Biochemist: The target is a DUF4404 family protein from Chloroflexota, possibly just one domain of it. Where does our minibinder sit?

Structural biologist: Against a mostly helical surface with an adjoining loop. Every structure and outcome here is a computer prediction, and none is a measurement.

Biochemist: The target's sequence is: MADYKTLLQQLEGDLSKLAAASLDEDSRELVEGMREDIQDVLSSEAVPGFFSQRLSFFAMEFEADHPQLTALANQVINALSNMGI

The 93-residue starting binder is: SNMTPEEFADYLVNKAKNAPPKDKRREIIYAGLGFIDWMDENQSIPKGKIVAKRMYKGLMEAFKDDPELKASAEKVMGFLFRLLEEEAEKAAQ

Structure prediction before any mutation:
């Protein structure tokens, strides 16, 4: 449980940096939406439905240009899977 | 939304099909996210199956002559079918 929260905090921080970069409108909306989802999980300690699946598609989108971000997203997905999520 | 499941599937497929070549892979991924958003809003496995089956047929036809985009569509649709199987298992418990 603490491990996935630490990974989420790190992912949110990296997404904040990405959001400050030059992104097109669609990519910016995707990043900001994921940031909001992560913030909700961290504040509520509840994982909403389809969170892991959304994160999987997010990782697919940024795989080519942001491989370290994708690797972190996959670590979160793995941590959630180990929790039965 | 006022769309039928079939109309929604066609909408997602058409966005990817009609996107500029440089954006088609991204729009295939966005179709997957659009499906997830739709599932979250509608909470219906039977309707979700209608959408996903029609998306698959549409994407395979749209990208039949582009092996890389077809492979991308296969990967996205594989995740969506797995999602539907998992949701059906939860509903059966």
């Amino acid at each position: 449980m603490a491990d996935y929260k630490t990974l989420l905090q790190q992912l949110e921080g990296d997404l904040s940096k990405l959001a400050a970069a030059s992104l097109d409108e669609d990519s910016r909306e995707l990043v900001e939406g994921m940031r909001e989802d992560i913030q909700d999980v961290l504040s509520s300690e509840a994982v909403p439905g389809f969170f892991s699946q959304r994160l999987s598609f997010f990782a697919m989108e940024f795989e080519a240009d942001h491989p370290q971000l994708t690797a972190l997203a996959n670590q979160v997905i793995n941590a959630l899977s180990n929790m039965g999520i | 939304s006022n769309m039928t499941p079939e109309e929604f599937a066609d909408y997602l497929v058409n966005k990817a099909k009609n996107a500029p070549p440089k954006d088609k892979r991204r729009e295939i991924i966005y179709a997957g996210l659009g499906f997830i958003d739709w599932m979250d809003e509608n909470q219906s496995i039977p309707k979700g199956k209608i959408v996903a089956k029609r998306m698959y047929k549409g994407l395979m036809e749209a990208f039949k002559d582009d092996p890389e985009l077809k492979a991308s569509a296969e990967k996205v649709m594989g995740f969506l079918f797995r999602l539907l199987e998992e949701e059906a298992e939860k509903a059966a418990q």

Which residues make up the site?

Structural biologist: The target offers a largely acidic stretch from E25 to L30, the loop residues G49 and F50, and a helical face bearing Q53, R54, S56, F57, M60 and E61. The binder meets them with its second and fourth helices.

Biochemist: The first variant is E27M+F79Y. Binder E27, in helix 2, lies near the like-charged target D26, while F79, in helix 4, rests on target F57 and M60. What happens?

Structural biologist: The pair is predicted to be neutral, so the starting sequence remains the working design. M27 makes no lasting contact, and Y79 lies against target S56 and F57. Removing a possible repulsion brings no net gain here, though the two swaps could offset each other.

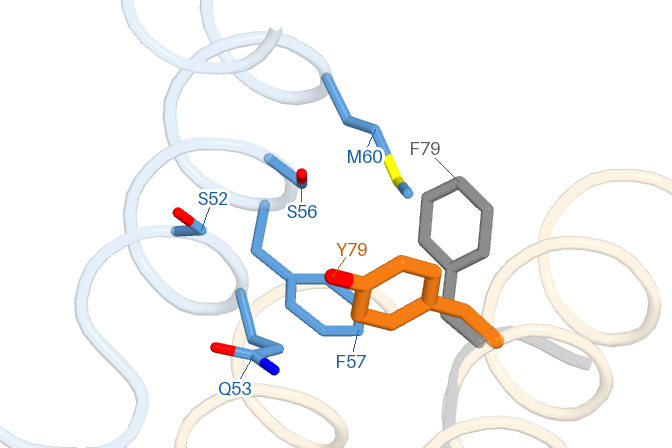
F79Y beside target S52, Q53, S56, F57 and M60, with the old side chain gray, the new one orange and target residues blue. Only one of the repeated predictions is pictured each time, with dashes for its possible hydrogen bonds; the discussion ignores those that don't recur across predictions.

Biochemist: What about V76F+L80Y? Both are helix 4 residues that touch target F57.

Structural biologist: That is expected to hurt badly. The binder can no longer be placed with confidence, so its contacts are unknown. Two aromatic rings may not fit where smaller aliphatic side chains meet F57, but neither swap can be blamed alone.

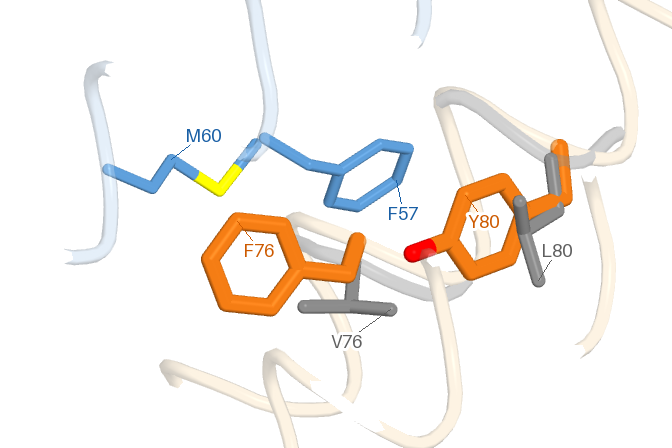
V76F+L80Y near target F57 and M60, with the variant laid onto the earlier design's pose.

Biochemist: Then I36P. This helix 2 isoleucine nestles among target F50, Q53, R54 and F57.

Structural biologist: It is predicted to be highly deleterious, again with no reliable pose. Proline lacks the backbone NH that a helix needs for hydrogen bonding, so it probably distorts helix 2 while also removing a central hydrophobic side chain.

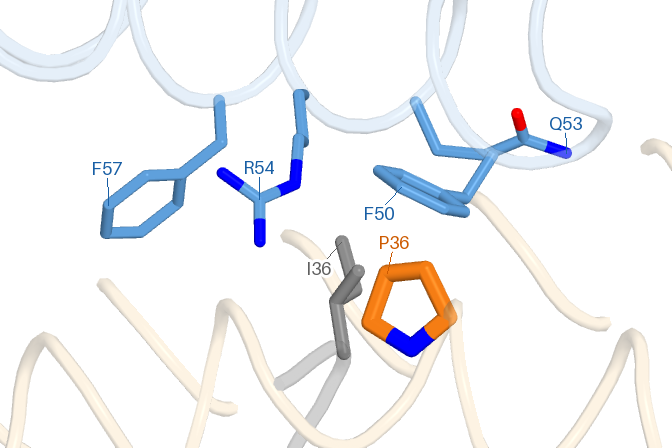
I36P with target F50, Q53, R54 and F57.

Biochemist: And L33A+F79W? Binder L33, in helix 2, leans on target R54 and F57, and F79 covers F57 and M60.

Structural biologist: Together they are computed to be unfavorable. A33 only grazes F57, whereas W79 reaches target S56, F57 and M60. Lost leucine packing is a plausible cause, although the bulkier tryptophan may contribute.

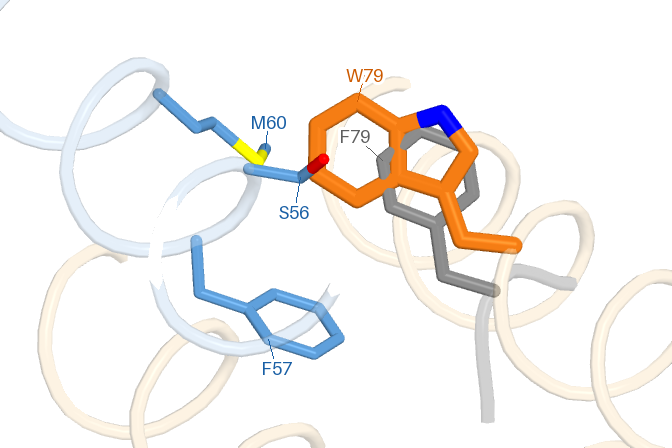
F79W against target S56, F57 and M60.

Biochemist: Binder G32, also in helix 2, just brushes target F57. How does G32N fare?

Structural biologist: It is predicted to impair binding. N32 does press against F57, and the surroundings shift. Binder R26 trades its salt bridge with target D24 for one with E29, Y30 hydrogen-bonds to target E29, and D40 meets target G49. Meanwhile, binder I29 loses target M60 and I36 loses Q53. A polar amide beside that aromatic ring may disturb the packing more than it adds to it.

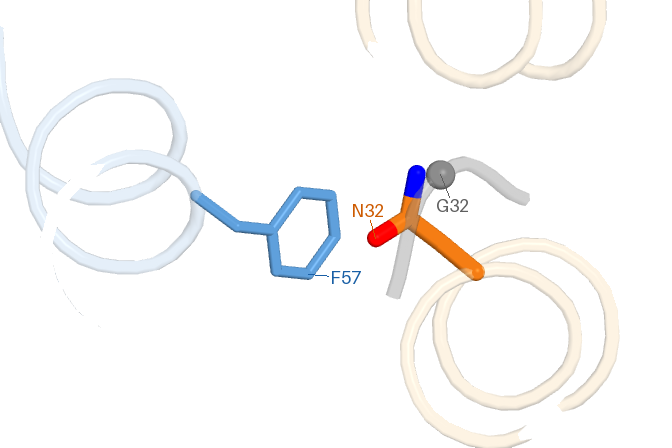
G32N next to target F57.

Biochemist: Next is Y30K, in helix 2, where the tyrosine lies on target L30.

Structural biologist: This swap is expected to help, and it enters the working design. K30 hardly touches target L30, but binder R26 now settles against it. A flexible, positive side chain may suit this acidic neighborhood better than a ring, though the lysine shows no salt bridge in this variant.

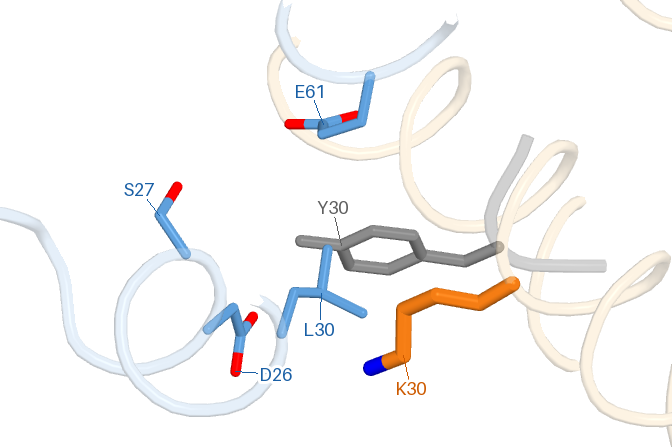
Y30K with target D26, S27, L30 and E61.

Biochemist: On that background, what about F79Y+E86Y? Binder F79 sits on target F57 and M60, and E86 has only a glancing contact with target Q53.

Structural biologist: The combination is predicted to be deleterious. Y79 keeps both partners, and Y86 finds no stable one. Binder R25 loses a salt bridge to target E63, I36 loses Q53, and V76 loses M60. Since F79Y was part of a neutral pair earlier, E86Y is the likelier culprit, but it never appears alone.

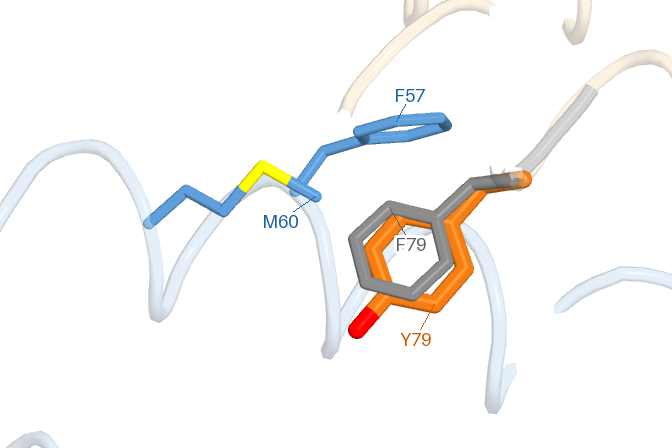
F79Y beside target F57 and M60.

Biochemist: Now I29R+S44D. Binder I29, in helix 2, contacts target F57, M60 and E61, while S44 is in a loop with no regular partner.

Structural biologist: These are predicted to improve binding, and both join Y30K in the working design. R29 lies along target E61 and forms a salt bridge with it, while D44 stays out of contact. Binder R26 and K30 both gain salt bridges to target E29. In exchange, R26 releases target D24, and binder R25 gives up target E63 and the M60 backbone. The basic cluster probably matches the acidic patch better now. That points toward I29R, though a contribution from S44D cannot be excluded.

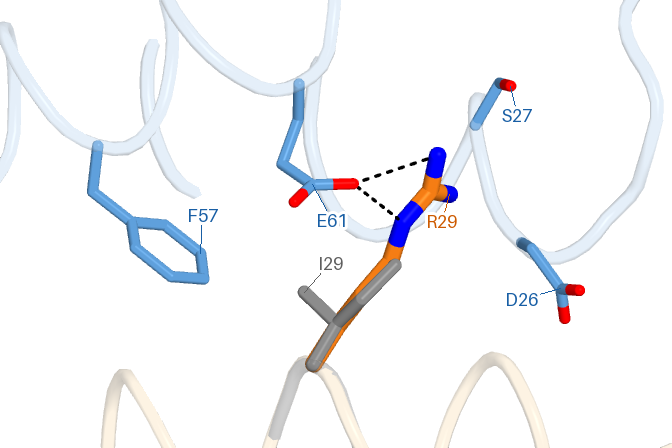
I29R with target D26, S27, F57 and E61, with the old binder laid onto the new pose.

Biochemist: Binder K53, in helix 3, has no consistent contact with the target. What does K53N do?

Structural biologist: It is predicted to be neutral, and the working design stays as it is. N53 also makes no contact, so this charge seems to matter little to the interface.

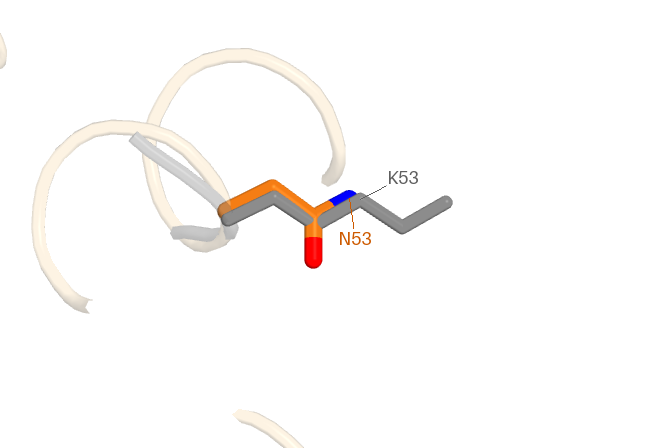
K53N, with no target residue close enough to be drawn.

Biochemist: And G34A+Y56K? Binder G34 is in helix 2 and Y56 in helix 3, and neither engages the target.

Structural biologist: Little change is expected. Neither new side chain engages it either. Alanine generally favors a helix more than glycine does, but no benefit shows for this pair.

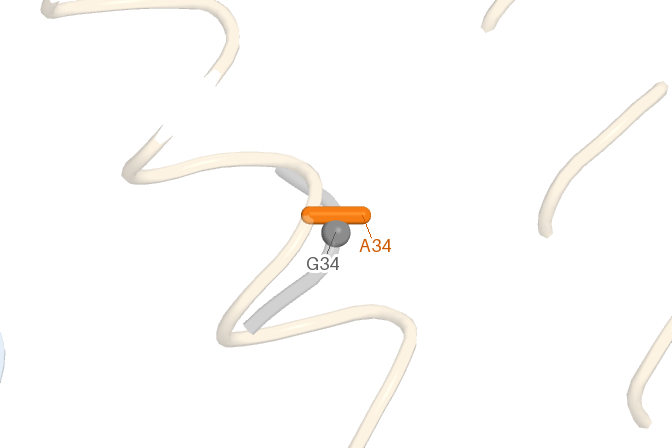
G34A, with no target residue near enough to show.

Biochemist: What of P46E? That proline is in the binder's helix 3, without a steady target partner.

Structural biologist: The computed outcome is about the same. E46 has no partner either, which probably explains why such a different side chain is tolerated.

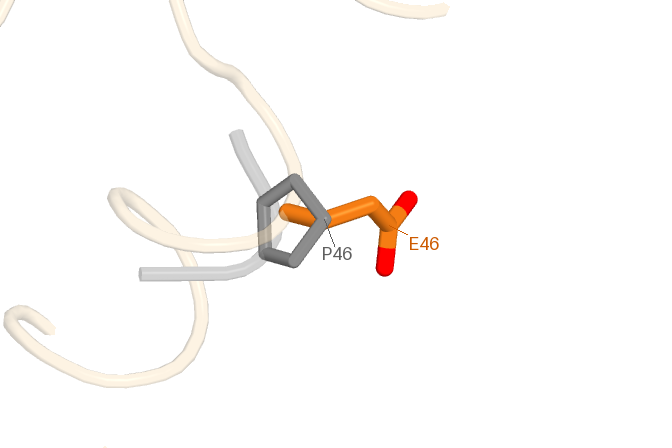
P46E, with no target residue within drawing range.

Biochemist: Then K75R, in helix 4. The lysine rests on target M60 and hydrogen-bonds to its backbone.

Structural biologist: It is expected neither to help nor to hurt, so the lysine stays. R75 still rests on M60 but exchanges the backbone hydrogen bond for a salt bridge to target E61. That looks like an even trade.

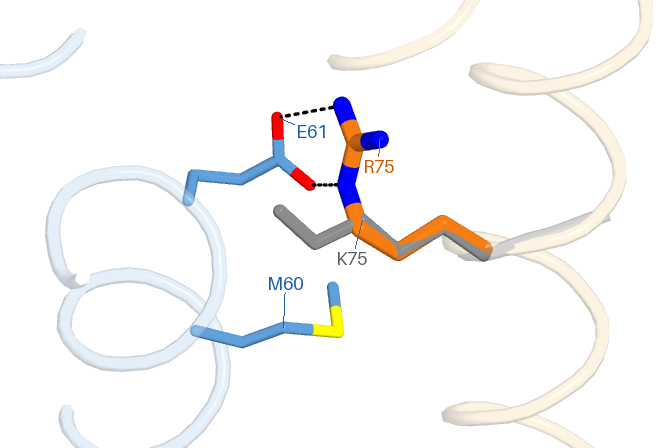
K75R beside target M60 and E61.

Biochemist: Further along helix 4, E87 lies against target F50 and hydrogen-bonds to Q53. What about E87D?

Structural biologist: That is computed to be unfavorable. D87 keeps F50 but loses the hydrogen bond, and a new contact between binder I36 and target R54 does not compensate. The charge is unchanged, so the likely issue is reach, as aspartate is one methylene shorter.

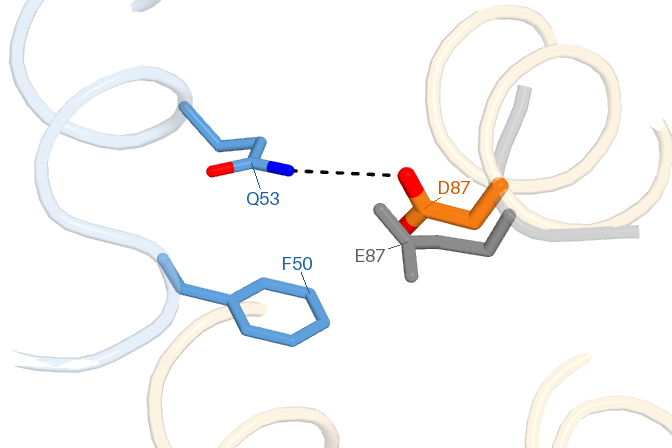
E87D with target F50 and Q53.

Biochemist: One turn back, binder L83 touches target Q53. How does L83M do?

Structural biologist: The swap is predicted to be neutral and is not kept. M83 touches target F50 as well as Q53. Either hydrophobic side chain seems to fill the space adequately, and an added contact need not mean a gain.

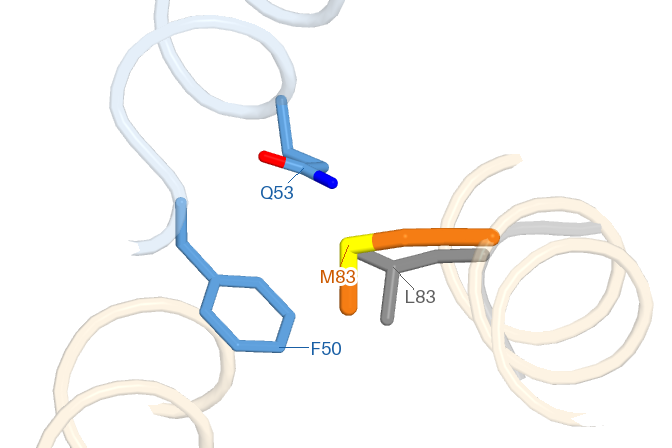
L83M against target F50 and Q53.

Biochemist: And Q43N, at a binder loop position with no settled contact?

Structural biologist: No real difference is predicted. N43 skims target F50, presumably too lightly to matter.

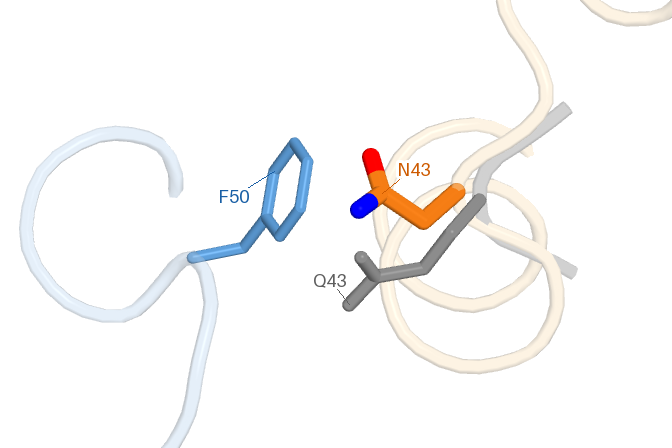
Q43N near target F50.

Biochemist: What about E87R, replacing the glutamate that contacts target F50 and hydrogen-bonds to Q53?

Structural biologist: It is predicted to impair binding severely. R87 still meets F50, but the Q53 hydrogen bond is gone, and binder D40 loses target G49. Both replacements at 87 forfeit that bond, which suggests it matters. Arginine's larger penalty may come from its bulk or reversed charge, though the contacts do not settle which.

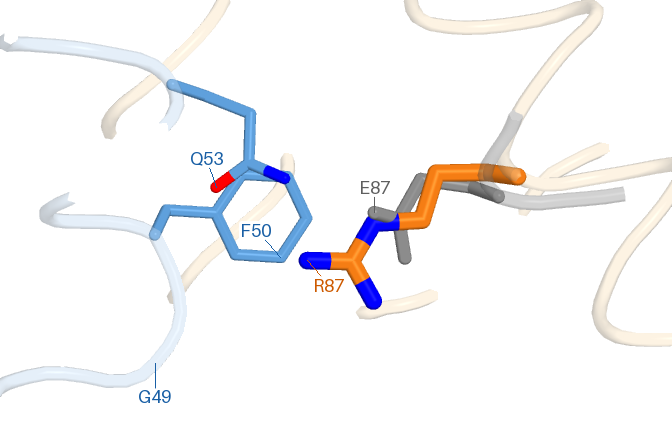
E87R with target G49, F50 and Q53.

Biochemist: Which design comes out best overall?

Structural biologist: The one carrying I29R+Y30K+S44D. Its predicted binding is far better than that of the starting design, and its interface is modelled with confidence. Its sequence is: SNMTPEEFADYLVNKAKNAPPKDKRREIRKAGLGFIDWMDENQDIPKGKIVAKRMYKGLMEAFKDDPELKASAEKVMGFLFRLLEEEAEKAAQ

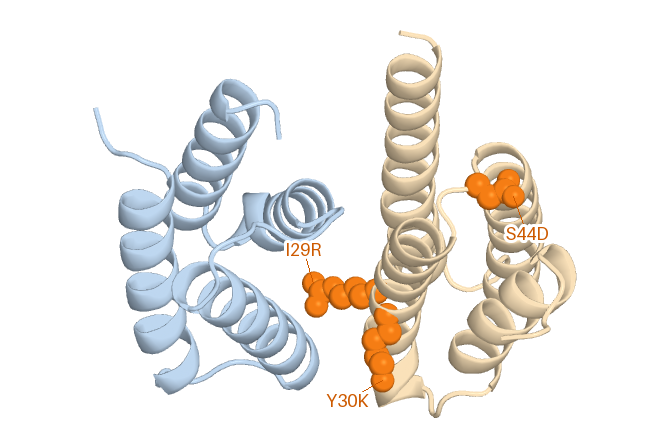
The final complex, with the target pale blue, the binder pale orange and the side chains that differ from the start as orange spheres.

Biochemist: So what does this target want from a binder?

Structural biologist: The predictions favor a hydrophobic center flanked by complementary charges. Binder L33, I36, V76 and F79 surround target F57, with F79 and K75 covering M60, while I36 and M39 meet F50. On one flank, basic side chains suit the target's acids: binder R26 pairs with target D26 and E29, K30 with E29, and R29 with E61. On the other, binder D37 and D40 pair with target R54, and position 87 prefers glutamate, which can reach target Q53.

Binder position 75 accepts lysine or arginine, and 83 accepts leucine or methionine. The swaps at 43, 46 and 53 make little difference. The predictions argue against proline at 36, asparagine at 32, and aspartate or arginine at 87. They also disfavor the pairs V76F+L80Y, L33A+F79W and F79Y+E86Y, so the packing around target F57 is best kept close to its original shape.